# Substitutions in a nanobody against human obscurin-like protein 1

The target is an Ig-like domain of human obscurin-like protein 1.

Target sequence: PPVHIVDPREHVFVHAITSECVMLACEVDREDAPVRWYKDGQEVEESDFVVLENEGPHRRLVLPATQPSDGGEFQCVAGDECAYFTVTIT

Starting nanobody, numbered sequentially along the chain: EVQLVESGGGLVQPGRSLTLSCAASGFTDDNSLEGWYRQAPGKQRELVAAIYNTRLFYADSVKGRFTISRDNAKNSIYLQMNSLRPEDTALYYCARTTYRDHVITTVWGQGTQVTVSS

This is the structural model for those sequences.
């Protein structure tokens, strides 16, 4: 069956200051549904400073210590649905 | 609400050790990142070490020398600093970042000074 993003249902805007942690999250209606995260059209990969986490229906992207270049347009994609985030780091 | 109180800073000689403590009061939520940041004069604040769930993060400059840990019973985090160098001199802040309903909140402590000088 198709997966749906139950939250967020509207475009999310995040503002943070350099060095602060940023967290983005989606909730899907099936705990087994994978998601992909994108930043400015490029798929996000885990690293020492980029955490991708699945917990139950929750899908999270965590940036523990941000720089201005970490800002941008983020998307969480589940099946045919997307959630959109605009992150501004100053 | 949540308050963070750091302790353990001081003046030490290079090569020595210090342990920083950060006690949190008030409610604690799931989905929190807790960590230590530092700011030296004239520099930007930088992450030193952090805990998110079971994942640990360290700045390259402190890997192998510093260890972050958490005591959930005491609602506290710690930073063990070994082999201290003059360039570790800074004001060290404990911080807790919580996510809820797409709102990110970061609480900062007031900081504890660490000075490494021969």

All structures and binding outcomes here are computed predictions, and none has been measured.

## R100E + I104T

Both substitutions lie in CDR3 of the starting nanobody, which is the initial reference. R100 has no lasting contact with the target, while I104 rests against target V22 and M23. What the pair does, in essence, is leave predicted binding as it was, and it is not adopted. E100 also stays free. T104 keeps target V22 and trades packing against M23 for a hydrogen bond to its backbone, which may be a roughly even exchange.

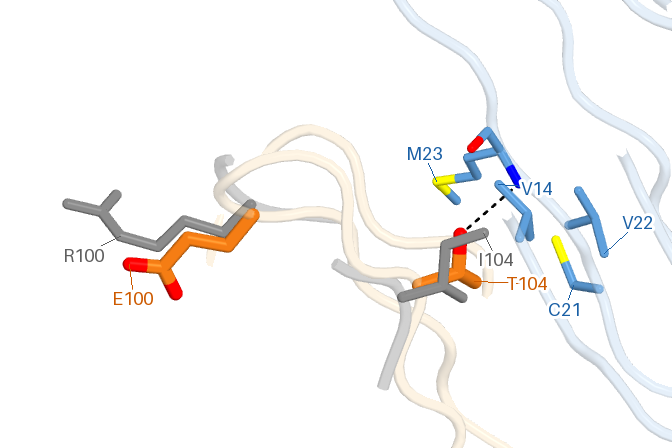
R100E + I104T near target V22 and M23, with old side chains in gray, new ones in orange and target residues in blue. Throughout, dashed lines are the polar contacts of just the one model drawn; only those that persist from model to model count as bonds in the text.

## N31D + T97M

N31 in CDR1 only grazes target M23, E55 and R60, and T97 in CDR3 sits against target C21 and M23. The effect of the pair on predicted binding is detrimental. D31 forms a salt bridge with target R60 but lies near the like charge of E55. M97 contacts target E20 and C21, and both it and binder I104 lose target M23. Repulsion and lost packing could each contribute.

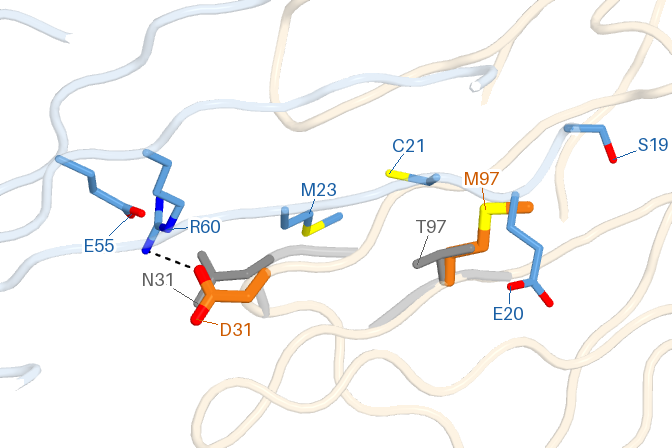
N31D + T97M with target E20, C21, M23, E55 and R60.

## N31Y + H102M

Tyrosine replaces the lightly engaged N31. Methionine replaces CDR3 residue H102, which hydrogen-bonds to target D7 and lies against D7, P8 and V12. The pair probably impairs binding, according to the prediction. Y31 gains contact with target E53, E55 and R60, including a hydrogen bond to E55. M102 gives up target V12 and the bond to D7, and binder K63 loses its salt bridge to target D48. These losses may outweigh the added surface.

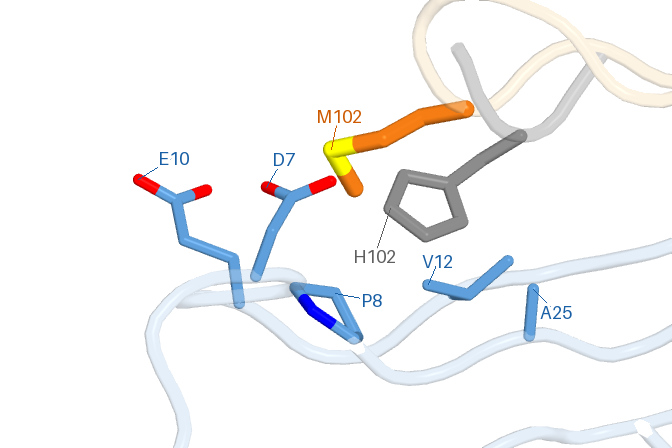
H102M beside target D7, P8 and V12.

## T97Y + I104F

Aromatic rings replace T97 and I104, which together cover target C21, V22 and M23. What this does is reduce predicted binding. F104 keeps the partners of isoleucine, while Y97 exchanges target M23 for E20. Binder R45 gains a salt bridge to target E20, but binder L33 and Y37 lose their hold on target P64. The added bulk may shift how the nanobody sits.

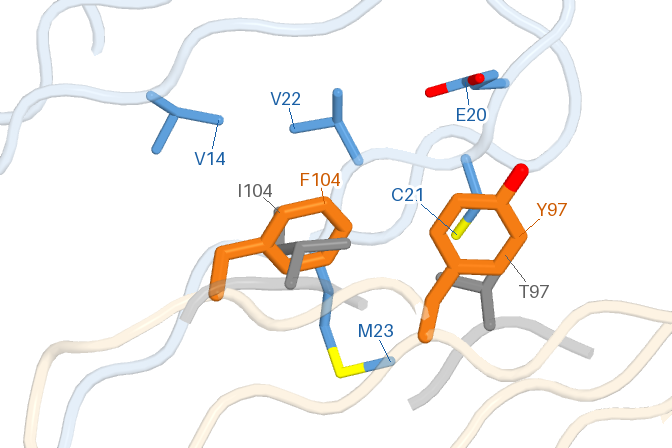
T97Y + I104F along target E20 to M23.

## N53K + H102G

N53 in CDR2 hydrogen-bonds to target E53, and H102 spans target D7, P8 and V12. The predicted effect of these substitutions on binding is unfavorable. K53 forms a salt bridge with target E55, though close to the positive charge of target R60. G102 retains only a faint contact with target V12. Removing the histidine side chain, and perhaps loosening the loop, is a plausible cost that cannot be separated from the effect of lysine.

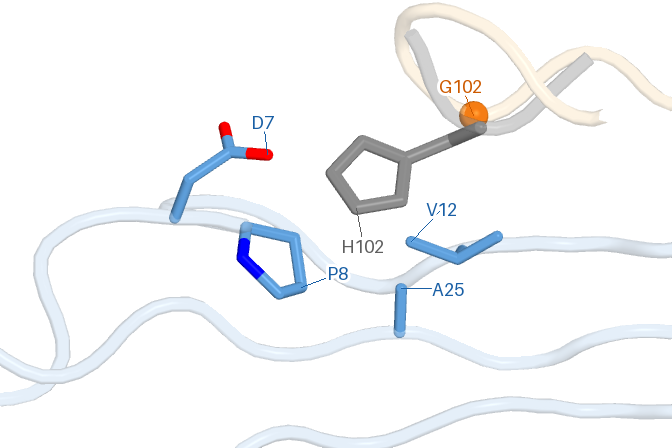
H102G with target D7, P8, V12 and A25.

## R55L + H102Y

R55 in CDR2 forms a salt bridge with target E46 and leans on V51. It becomes leucine, while H102, the partner of target D7, becomes tyrosine. The prediction is that the pair probably impairs binding severely. The variant cannot be placed reliably on the target, so its contacts offer no explanation.

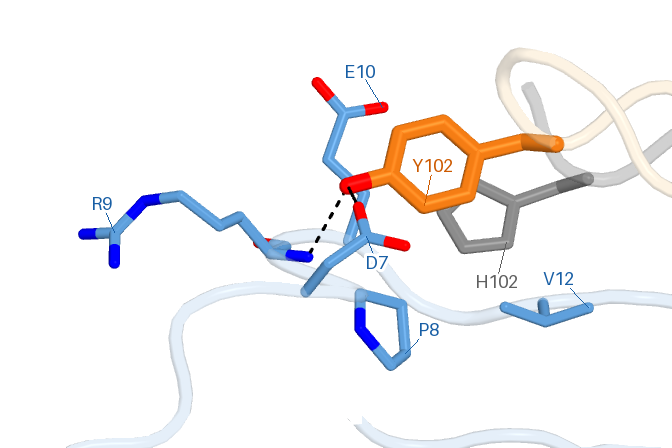
H102Y near target D7, P8 and V12, with the reference binder overlaid on the variant's pose.

## T97V + H102Y

H102Y is now paired with valine in place of T97, which contacts target C21 and M23. Valine has about the size of threonine but no hydroxyl. What the pair does is sharply reduce predicted binding. Y102 keeps the partners of histidine, including the bond to target D7, while V97 and I104 both lose target M23. That loss may matter, but such modest changes do not fully explain the size of the drop.

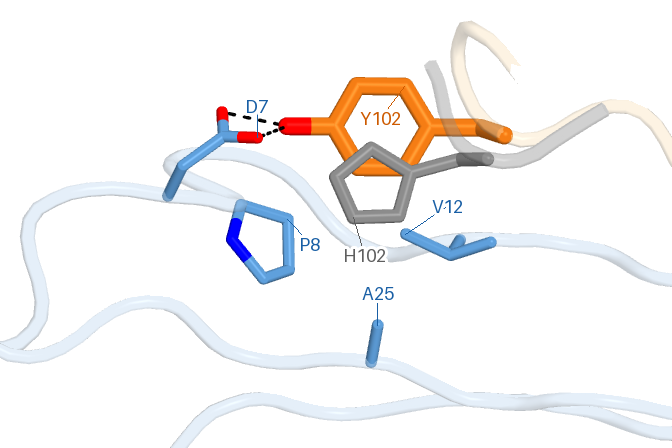
H102Y with target D7, P8, V12 and A25.

## N53R + T105K

Positive charges replace N53, which hydrogen-bonds to target E53, and CDR3 residue T105, which has no persistent target partner. The effect on predicted binding is neutral, and the starting design remains the reference. R53 forms salt bridges with target E53 and E55, while K105 stays out of the interface. Repulsion from nearby target R60 may offset some of the attraction.

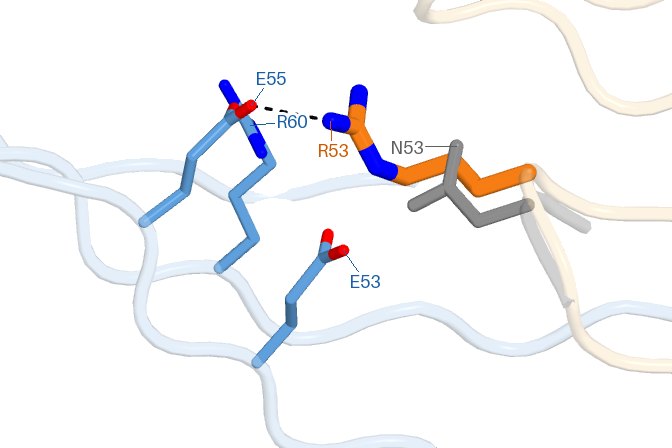
N53R among target E53, E55 and R60.

## Y52M + H102Y

Y52 in CDR2 lies across target M23, V51, E53 and V62 and hydrogen-bonds to E53. It becomes methionine, alongside H102Y next to target D7. The pair probably weakens binding, as modelled. M52 loses target V51 and the hydrogen bond, and Y102 keeps its bond to target D7 but loses V12. A flexible thioether seems a poor replacement for a ring that both packs and bonds, although either substitution could be responsible.

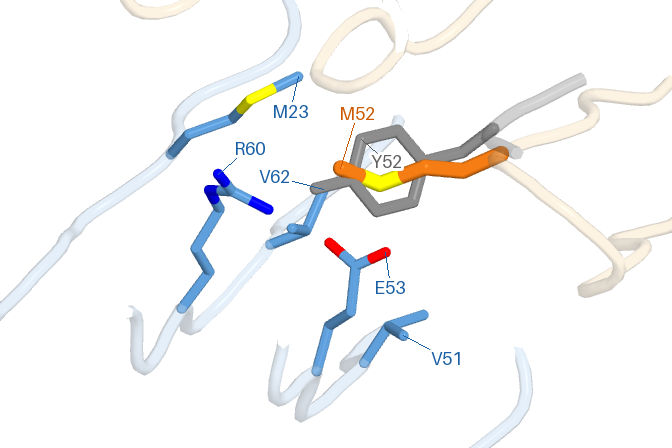
Y52M against target M23, V51, E53 and V62.

## R55Y + H102R

R55 contacts target E46 and V51, and H102 contacts target D7, P8 and V12. What the two substitutions do is boost predicted binding slightly, and this variant becomes the reference. Y55 stays against target V51 without the salt bridge to E46, which therefore appears dispensable. R102 forms a salt bridge with target D7 and keeps P8, but not V12. The small gain could come from either site.

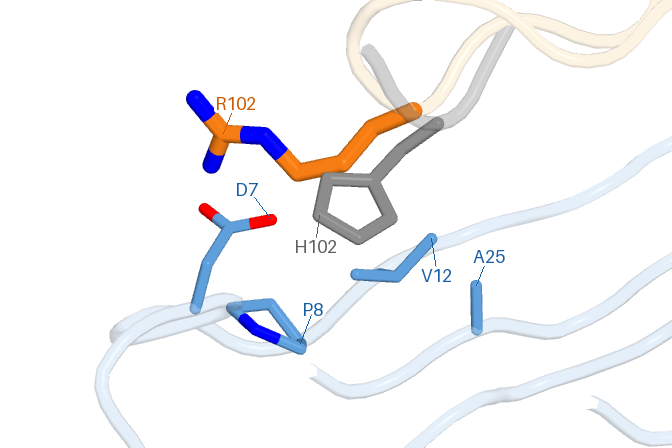
H102R beside target D7, P8 and V12.

## N31K + T106L

In the new reference, N31 touches and hydrogen-bonds to target R60, while T106 in CDR3 just brushes target E20 and C21. The effect of the pair on predicted binding is strongly detrimental. No dependable binding geometry emerges. Lysine could be repelled by target R60, but there are no reliable contacts to confirm this.

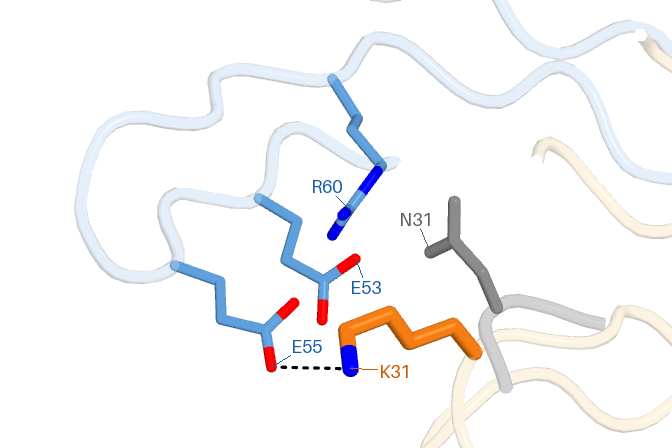
N31K with target E53, E55 and R60.

## L33W + T106H

L33 in CDR1 sits against target C21 and P64, and T106 lies at the edge of target E20 and C21. Enlarging both probably impairs binding greatly, by the prediction. W33 keeps the partners of leucine, and H106 presses more closely on target E20 and C21. Elsewhere, binder F57 loses target P64 and binder I104 loses target V14, suggesting that crowding around target C21 disturbs the wider fit.

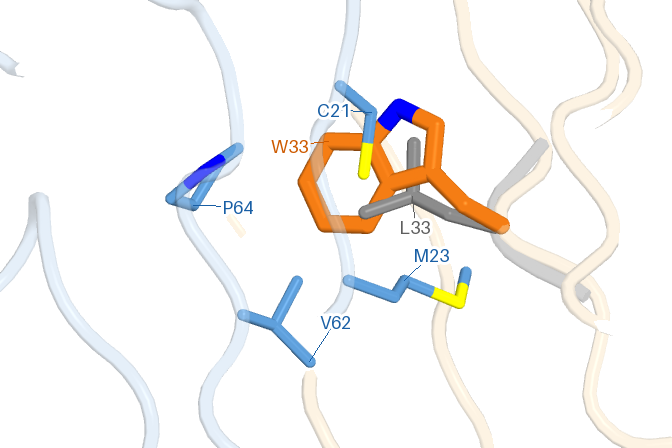
L33W near target C21, M23, V62 and P64.

## N31K + T97L

Lysine again replaces N31, the partner of target R60, and leucine replaces T97 over target C21 and M23. What this does is reduce predicted binding by a wide margin. The modelled placement is too uncertain to interpret. Both variants carrying N31K behave this way, which casts suspicion on the lysine without isolating it.

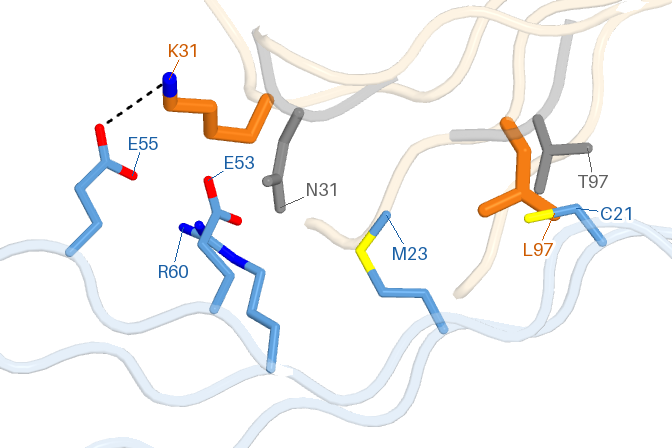
N31K + T97L with target C21, M23, E55 and R60.

## Y58I + T106Y

Y58 in CDR2 makes no sustained target contact, and T106 only skims target E20 and C21. The predicted effect of the pair on binding is detrimental. I58 remains unengaged, while Y106 lies against both target residues and hydrogen-bonds to the C21 backbone. However, binder L33 loses target C21, and binder F57 moves off target V51 and P64. The new ring may gain its contacts at the expense of existing hydrophobic packing.

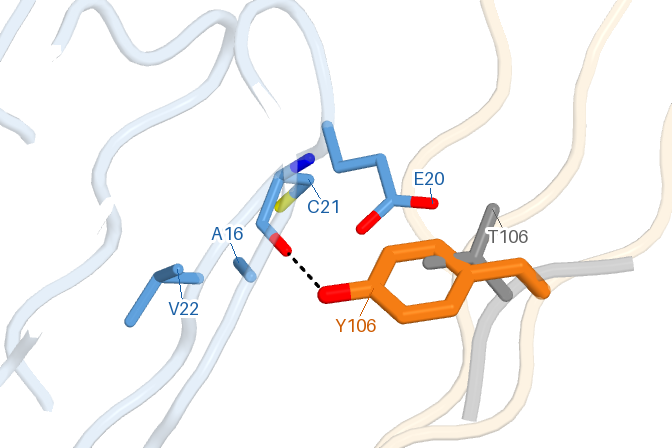
T106Y beside target A16, E20, C21 and V22.

## N53H + Y55M

Both substitutions fall in CDR2, where N53 bonds to target E53 and Y55 covers target V51. The pair probably causes a large loss of predicted binding. H53 and M55 preserve those interactions, but binder Y52 loses target M23, binder F57 loses target P64, and binder N31 no longer bonds to target R60. The cost may therefore be indirect, arising from displaced neighbors.

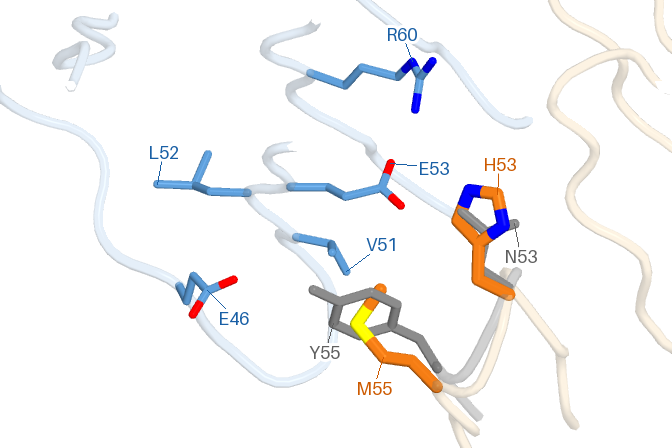
N53H + Y55M with target E46, V51, E53 and R60.

## Y55R + Y99L

Y55, against target V51, reverts to arginine. Y99 in CDR3, against target M23 and A25, becomes leucine. What the pair does is leave predicted binding essentially unchanged, so the reference still carries R55Y + H102R. R55 regains the salt bridge to target E46, binder R102 gains one to target E10, and L99 keeps target M23 but not A25. The polar gains may balance the reduced packing.

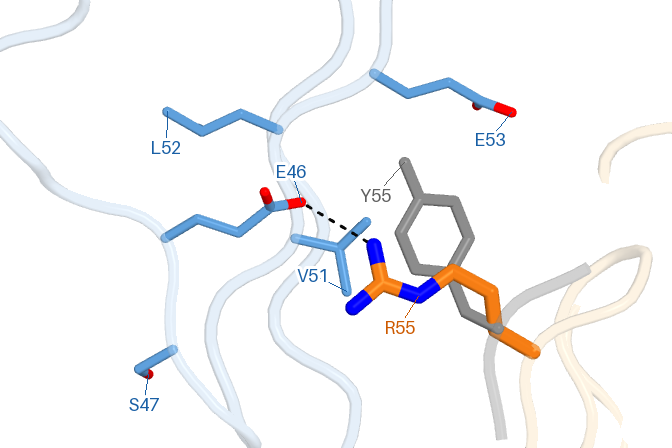
Y55R near target E46, V51 and E53.

## S32A + R102H

S32 in CDR1 makes only glancing contact with target M23. R102, which pairs with target D7 and touches P8, reverts to histidine. The effect on predicted binding is favorable, and the variant becomes the reference, now differing from the start by S32A + R55Y. H102 hydrogen-bonds to target D7 and recovers its packing across D7, P8 and V12. A32 remains marginal to target M23. The fit of histidine may help, as may a less polar side chain at position 32, but their shares are unresolved.

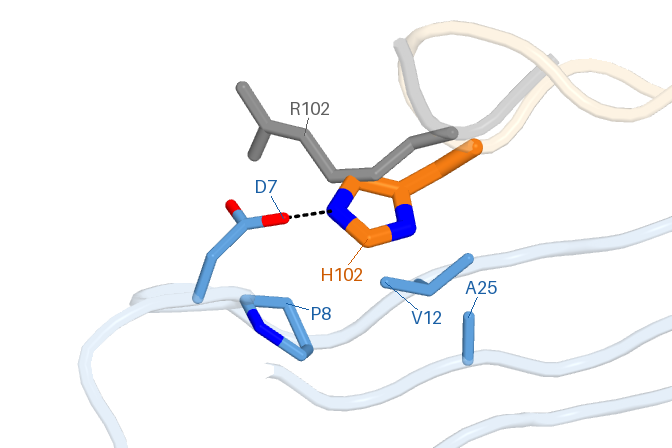
R102H with target D7, P8, V12 and A25.

## Y52W + Y55R

Y52 lies on target M23, E53 and V62 and bonds to E53, while Y55 covers target V51. Replacing them probably impairs binding markedly, according to the model. W52 keeps the same partners and R55 reaches target E46, but framework residue Y37 loses its hydrogen bond to the backbone of target P64. Because Y55R is tolerated alongside Y99L, the bulkier tryptophan is the likelier cause, though the backgrounds differ.

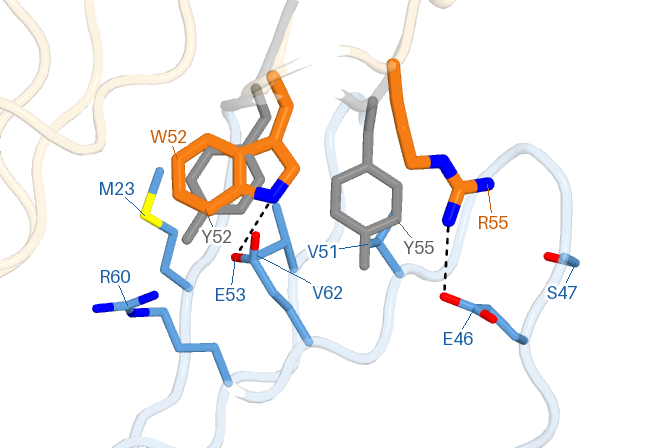
Y52W + Y55R with target M23, E46, V51, E53 and V62.

## N53R + Y99M

N53 hydrogen-bonds to target E53, and Y99 lies along target M23, L24 and A25. What the pair does is boost predicted binding, and both substitutions are kept. R53 rests against target E53 and E55 and forms salt bridges with them, despite nearby target R60. M99 retains target M23 and A25, and binder Y55 gains contact with target E53. N53R is neutral when paired with T105K, so the gain may depend on methionine, on the closer packing of arginine in this background, or on both.

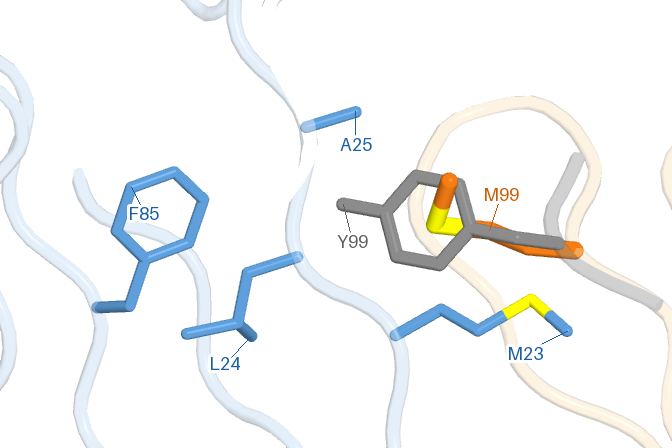
Y99M beside target M23, L24, A25 and F85.

## S32A + N53R + R55Y + Y99M

The best design overall carries these four substitutions. Its predicted binding is far better than that of the start, and its interface is modelled with confidence.

Final sequence: EVQLVESGGGLVQPGRSLTLSCAASGFTDDNALEGWYRQAPGKQRELVAAIYRTYLFYADSVKGRFTISRDNAKNSIYLQMNSLRPEDTALYYCARTTMRDHVITTVWGQGTQVTVSS

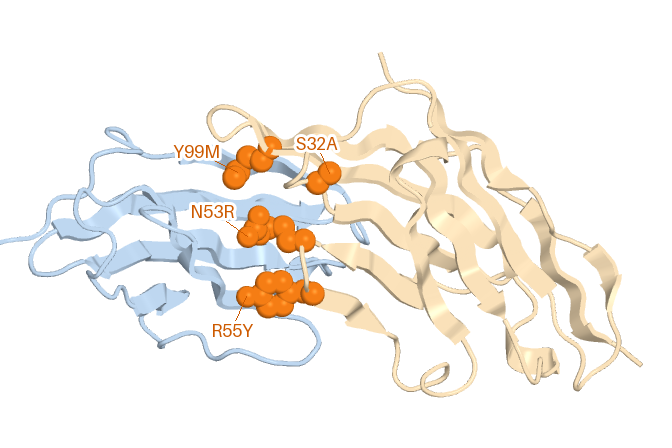
The final complex, with the target in pale blue, the binder in pale orange and side chains that differ from the start as orange spheres.

## What the predictions favor against this target

The predictions favor closely fitted, mostly nonpolar coverage of target C21 to A25, supplied by binder L33, T97, M99 and I104. A neighboring patch, comprising target V51, V62 and P64, suits the aromatic rings of binder Y52, Y55 and F57, with Y52 also bonding to target E53. The framework extends the interface: Y37 bonds to the backbone of target P64, L47 covers target F49, P64 and A65, R45 meets target S19, and W108 meets target E20.

Acidic target residues are best met by hydrogen-bonding or positive side chains. The favored arrangement places binder H102 at target D7, binder R53 at target E53 and E55, and binder K63 at target D48. Charge alone is a poor guide, since the best design does without the salt bridges that arginine offers at binder positions 55 and 102.

The predictions disfavor larger side chains at binder positions 33, 97 and 106, around target C21, and even valine at 97. Variants also fare worse when they replace N31 or Y52, or put glycine, methionine or tyrosine at 102. Every substitution is tested with a partner, so these preferences are inferences. Across the series, a new contact is seldom predicted to help when established packing on target M23 or P64 is lost with it.